# A minibinder for an SRPBCC family protein from Nostocales

Target, an SRPBCC family protein (possibly a single domain of it): MITKSIIIQNNINIVFKAFANLDNWQSLLDDVLNVEMLYDDGYHQEFLMTMSRPRGVETIRGFCFFSPNSRIEIFQPKPPSGFKTMTDIWTFEESKEGTRVTVERRFELAASSSNTVEPDRSNAAYEEARLKLSAYLSKDLNVFKSNLEAKSYKAVA

Starting binder, 74 residues: MIRLKPEGDFSKVEKYKDLTVLAYYDKDEKELVVIILKGIEYKLFQLDIKDPNAEVEVDEKGNVKIKGDVEVLT

Predicted starting complex, target first:
Amino acid sequence: MITKSIIIQNNINIVFKAFANLDNWQSLLDDVLNVEMLYDDGYHQEFLMTMSRPRGVETIRGFCFFSPNSRIEIFQPKPPSGFKTMTDIWTFEESKEGTRVTVERRFELAASSSNTVEPDRSNAAYEEARLKLSAYLSKDLNVFKSNLEAKSYKAVA
Amino acid sequence: MIRLKPEGDFSKVEKYKDLTVLAYYDKDEKELVVIILKGIEYKLFQLDIKDPNAEVEVDEKGNVKIKGDVEVLT
């Protein structure tokens, strides 16, 4: 499991809407090439996201479940190559310094990644994947943070 | 009643009474995902289909019935 927490110096409504809007994922993240919304009723979404990764271009499928200004739950039955499933819980809390965004990410390696190794090598494969996913998550969070904190900034001149 | 037969790839949205069902089947991975929406609430089922004649049904209460060799992952 991966847990990350950051503080974004902006209003919780603005921060939540930014992460909930998949157009922002495409526009802000240079490895997101395309997003196709298959279903959206304001509280539930199904999407396809085409991503550029070191291993090549791949398309993932996910479902989002919203509790406005509080939580986004994400389930990826078709996650990136090498993974069987991936689920996120994103929580949003007001703080004195802005909005606290906490991400808990759980994943399973694909059967071909876990079935062929001894327990020690299976643990090493899991830890390597966890570190890589953690780095990607930190990068994505920092891109959103920089964008959201710049938007609250008025240019004088 | 909504009946889902995992015979070929599909992605669909079906409405039944006060339910909305999102269903996605990947024939290569043999994975059926069923999401049952009622208002803002949801139930999610991830199913490995091991039997080509399997059937998955959703009743008006949002209960899932499985016929055939199917492994529930969630």

The site lies mostly on the target's β-strands. It offers the aromatic side chains of Y39, H44, F63, F65 and F75, along with L38 and the charged E46, R61 and E73. Loops add D41, Y43, P77 and K78. The binder meets this surface mainly with its own strands.

All structures and changes in binding here come from computer predictions, and none is measured. Substitutions are always in the binder, and each variant is compared with the baseline, the best design up to that point.

## Contacts around target Y39, H44 and R61

The first variant is L37Q. Binder L37, on strand 4, rests against target Y39 and H44. The substitution is predicted to impair binding severely. The model cannot place this variant reliably, so its contacts are unknown, but a polar amide is probably a poor replacement for hydrocarbon against these rings.

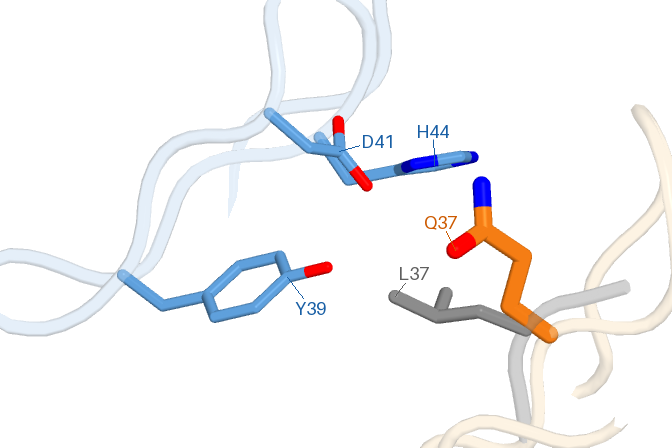
L37Q overlaid on the baseline pose near target Y39, D41 and H44, with the old side chain gray, the new one orange and target residues blue. Each close-up shows one of several predicted models, with close polar atoms joined by dashes; the description keeps to bonds found in a majority of the models.

Y24E+I40K alters binder Y24, which lies against target R61 from strand 3, and the loop residue I40, which touches target Y43 and makes a backbone hydrogen bond to H44. The modelled interaction gets weaker. K40 keeps the loop contacts. E24 forms a salt bridge with target R61 but also sits near the acidic E46, and binder V33 loses target F63. Repulsion and the missing ring may outweigh the salt bridge, though the two substitutions are not separated here.

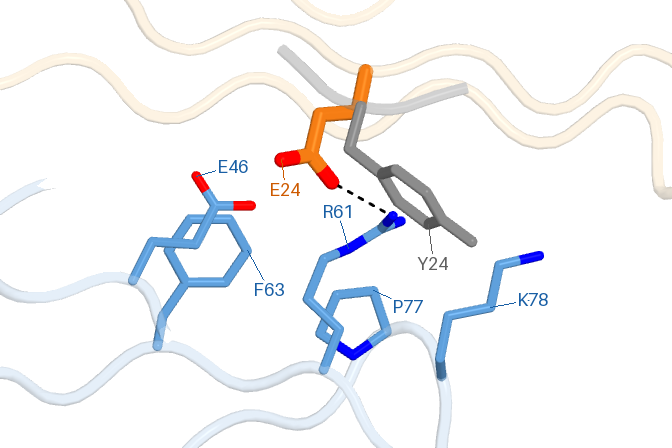
Y24E with target E46, R61, F63, P77 and K78.

L37I puts an isomer in place of the leucine that touches target Y39 and H44. This is expected to enhance affinity, and I37 enters the baseline. It keeps both partners, while binder Y42 gains contact with H44. The β-branched side chain suits a strand and may fit the rings better while staying nonpolar.

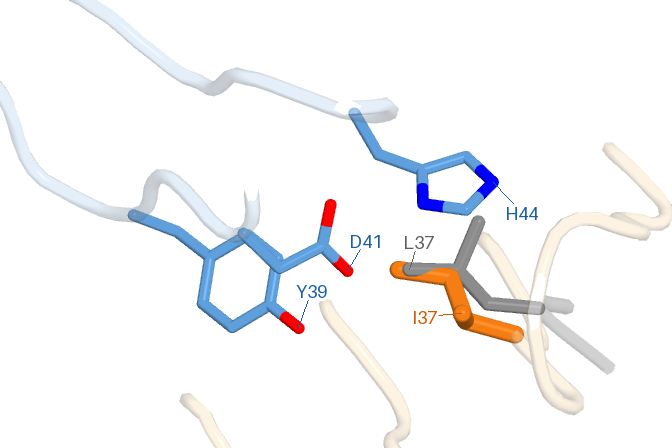
L37I with target Y39, D41 and H44.

Y24I+E31P replaces the tyrosine next to target R61 and a strand 4 glutamate that only grazes target P77. The pair is expected to hurt. I24 reaches target R61 and F63, but P31 has no lasting partner and binder V33 again loses F63. Either the loss of the ring or a strand proline, which lacks a backbone NH, could be responsible.

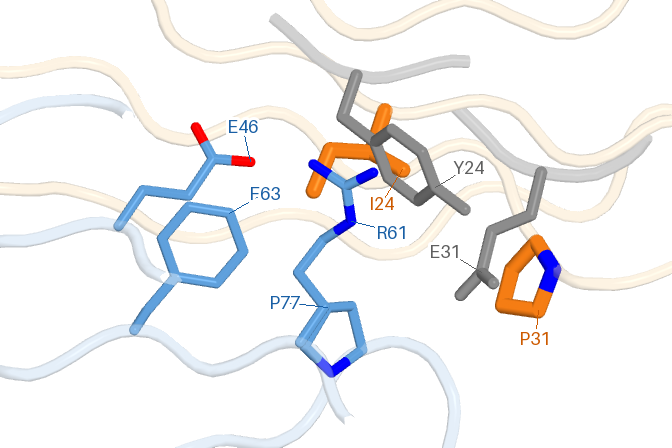
Y24I+E31P with target E46, R61, F63 and P77.

## Contacts around target F63, F65 and the flanking loops

In L19N+I35R, binder L19 on strand 3 has no consistent contact with the target, whereas I35 on strand 4 sits against target F63 and F65. Predicted binding is greatly impaired, and no dependable placement emerges. Burying a charge against the phenylalanines is a plausible cause, but N19 could also disturb the binder's fold.

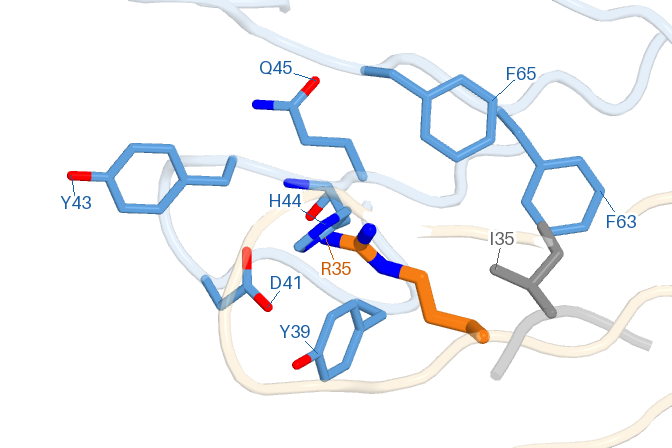
I35R overlaid on the baseline pose, with target residues including H44, F63 and F65.

V64L changes a strand 7 residue that makes no regular contact with the target. The modelled interaction is essentially unchanged, and the baseline keeps valine. The leucine also stays out of the interface, which likely explains the lack of effect.

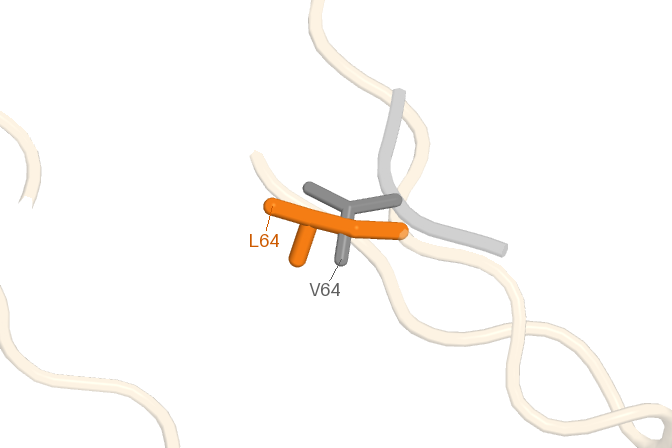
V64L, with no target residue close enough to be drawn.

I40F puts a ring at the loop position that touches target Y43 and bonds through its backbone to H44. It is expected to reduce affinity, so I40 stays. F40 makes the same contacts, which leaves the decline unexplained.

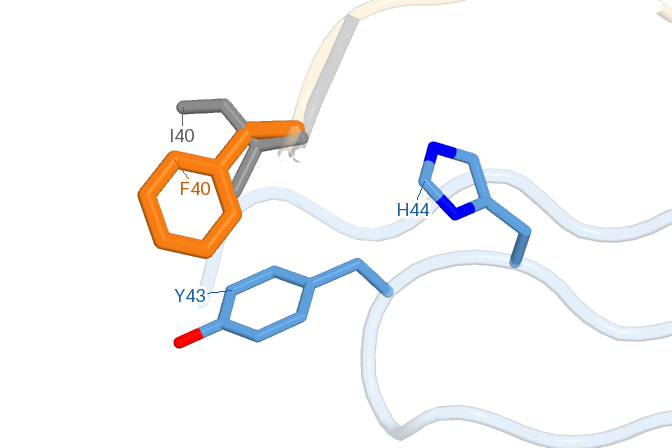
I40F with target Y43 and H44.

E31F+I40K changes that same isoleucine along with the glutamate at the edge of target P77. Together they are predicted to improve binding, and both are carried forward. F31 now lies against P77, binder Y24 gains contact with P77 too, and K40 preserves the Y43 and H44 contacts. An aromatic face is a good partner for a proline ring, making F31 an attractive explanation, but neither substitution is tested alone.

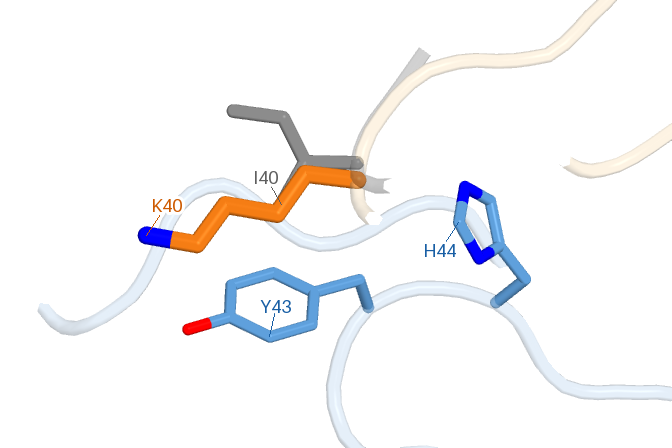
I40K with target Y43 and H44.

L22F+E41T involves binder L22, which contacts target Y39 and F63 from strand 3, and E41 on strand 5, which just brushes target H44. The modelled interaction gets much weaker. F22 keeps the leucine's partners and adds target E46, and T41 makes a backbone hydrogen bond to H44. Despite these and other gains, binder S11, V13 and D26 lose their links to target R61, Y39 and K78, respectively. The bulkier F22 may push that side of the binder out of place, although T41 could contribute.

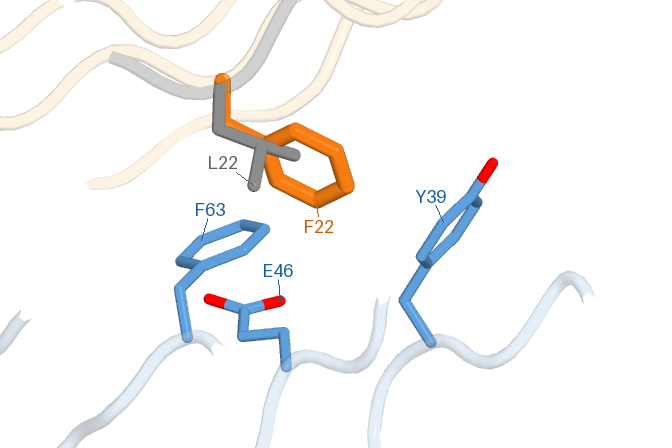
L22F with target Y39, E46 and F63, the baseline binder overlaid on the variant's pose.

D26Y+I37N replaces the strand 3 aspartate that forms a salt bridge with target K78 and the isoleucine against target Y39 and H44. A large drop in affinity is expected. The model finds no trustworthy arrangement for the complex. The earlier glutamine result makes an amide at 37 the natural suspect, though Y26 may add to the damage.

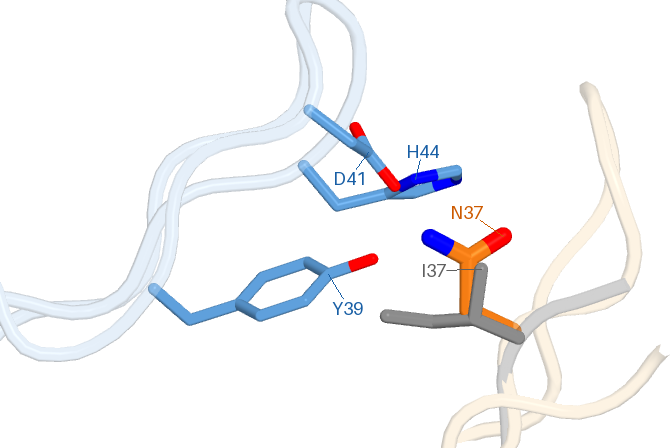
I37N overlaid on the baseline pose, with target Y39, D41 and H44.

I35F enlarges the binder side chain that touches target F63 and F65. This is predicted to impair binding sharply. F35 keeps F63 but trades F65 for H44. Binder L44 also loses target F65 and Y24 loses P77, while K40 and Y42 gain contacts with target Y43 and F75, respectively. The ring appears too large for this spot, so being hydrophobic is probably not enough.

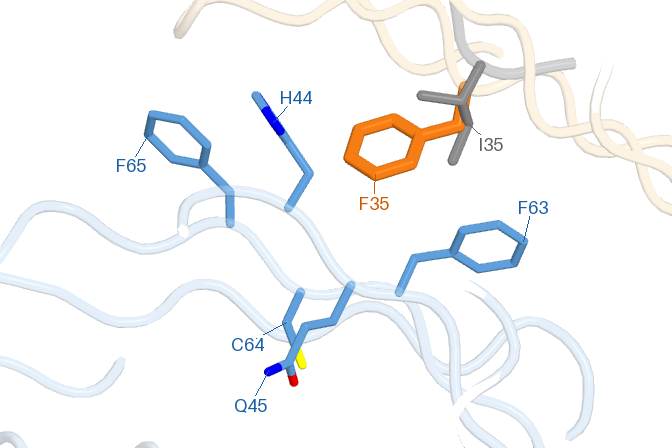
I35F with target H44, Q45, F63, C64 and F65.

## Contacts around target E46, E73 and F75

V13R lengthens a strand 2 residue that touches target Y39. The modelled interaction gets stronger, and R13 joins the baseline. Its long side chain lies along target L38 and Y39 and forms a salt bridge with E46, while binder Y24 picks up target K78 and F31 picks up F75. These gains seem to outweigh the nearby positive charge of target R61 and the loss of the binder-to-target pairs S11–R61, D26–K78 and V33–F63.

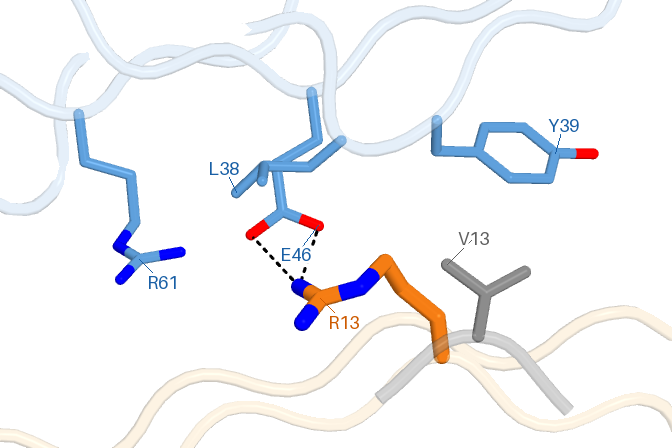
V13R with target L38, Y39, E46 and R61.

F31D+Y42E swaps aromatic residues for acids. Binder F31 covers target F75 and P77, while Y42, on strand 5, touches target H44 and F65 and hydrogen-bonds to E73. The combination is expected to hurt badly. The binder shifts on the target: D31 forms a salt bridge with K78, E42 sits near the like-charged E73, and binder R13 and T20 lose target L38 and Y39, respectively. Lost ring contacts and charge repulsion are both likely factors, and the share of each substitution is unknown.

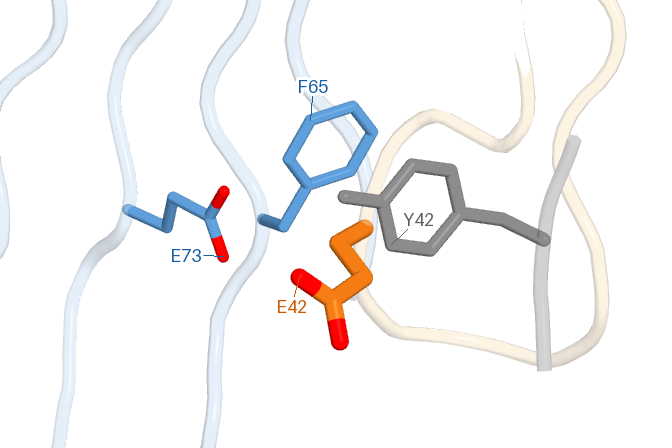
Y42E with target F65 and E73, the baseline binder overlaid on the variant's pose.

V33D places an acid on strand 4 where valine contacts target F75. Modelled binding is far weaker. D33 touches F75 and P77, but the neighbouring binder F31 loses both. A carboxylate probably pays heavily for shedding water against this nonpolar patch.

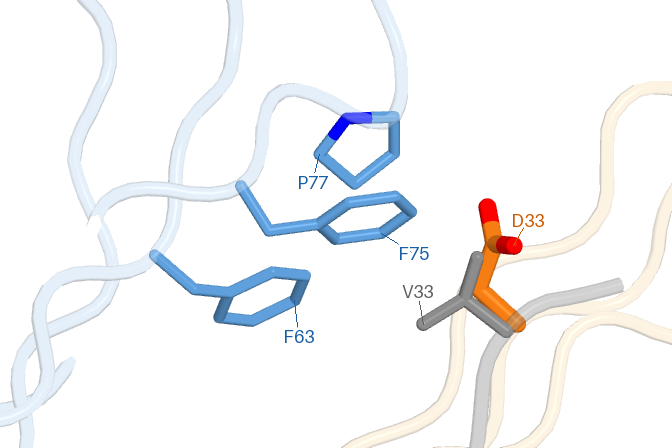
V33D with target F63, F75 and P77.

Y24E, now on its own, replaces a tyrosine that spans target R61, P77 and K78. It is expected to reduce affinity substantially. E24 keeps only P77 and forms no salt bridge this time. Binder R13 and T20 again lose target L38 and Y39, and new contacts from F31, V33 and I37 evidently do not compensate. Together with the earlier variants at 24, this suggests that the broad ring matters more than a complementary charge.

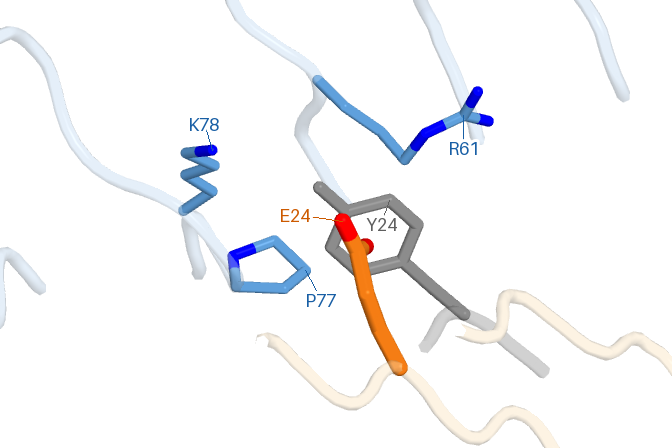
Y24E with target R61, P77 and K78.

R13D reverses the charge of the binder residue that lies along target L38 and Y39 and pairs with E46. The modelled interaction weakens greatly. D13 retains only Y39, and binder Y24 and F31 lose target K78 and F75, respectively. Binder S11 hydrogen-bonds to target E46 and R61, and the D26–K78 salt bridge returns, but these apparently cannot replace arginine's reach and positive charge.

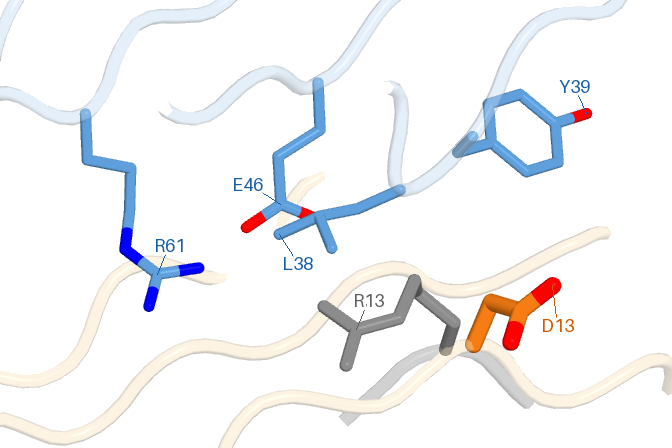
R13D with target L38, Y39, E46 and R61.

## The full interface

The best design carries V13R+E31F+L37I+I40K. It is predicted to bind far more strongly than the starting binder, and its interface is modelled with confidence.

Final sequence: MIRLKPEGDFSKREKYKDLTVLAYYDKDEKFLVVIIIKGKEYKLFQLDIKDPNAEVEVDEKGNVKIKGDVEVLT

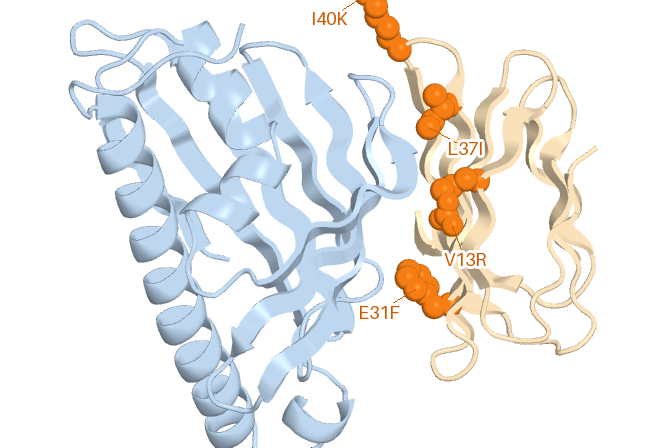
The final complex, with the target pale blue, the binder pale orange and the side chains that differ from the start as orange spheres.

The predictions favor covering the target's aromatic surface with moderately sized aliphatic side chains: binder L22 against Y39 and F63, V33 against F75, I35 against F63 and F65, and I37 against Y39 and H44. Binder T20, L44 and Q46 also touch this surface but are untested.

Around that core, they favor tyrosine at binder 24 for target R61, P77 and K78, and arginine at 13 for L38, Y39 and E46. F31 over target F75 and P77, K40 beside Y43, and Y42 with its hydrogen bond to E73 also look suitable, though their support comes from paired substitutions.

The predictions argue against acids at binder 13, 24 and 33, an amide at 37, and phenylalanine at 35 or 40. With less certainty, they also disfavor phenylalanine at 22, arginine at 35, proline at 31, and acids at 31 or 42. On this target, a new salt bridge is not expected to make up for lost nonpolar contact.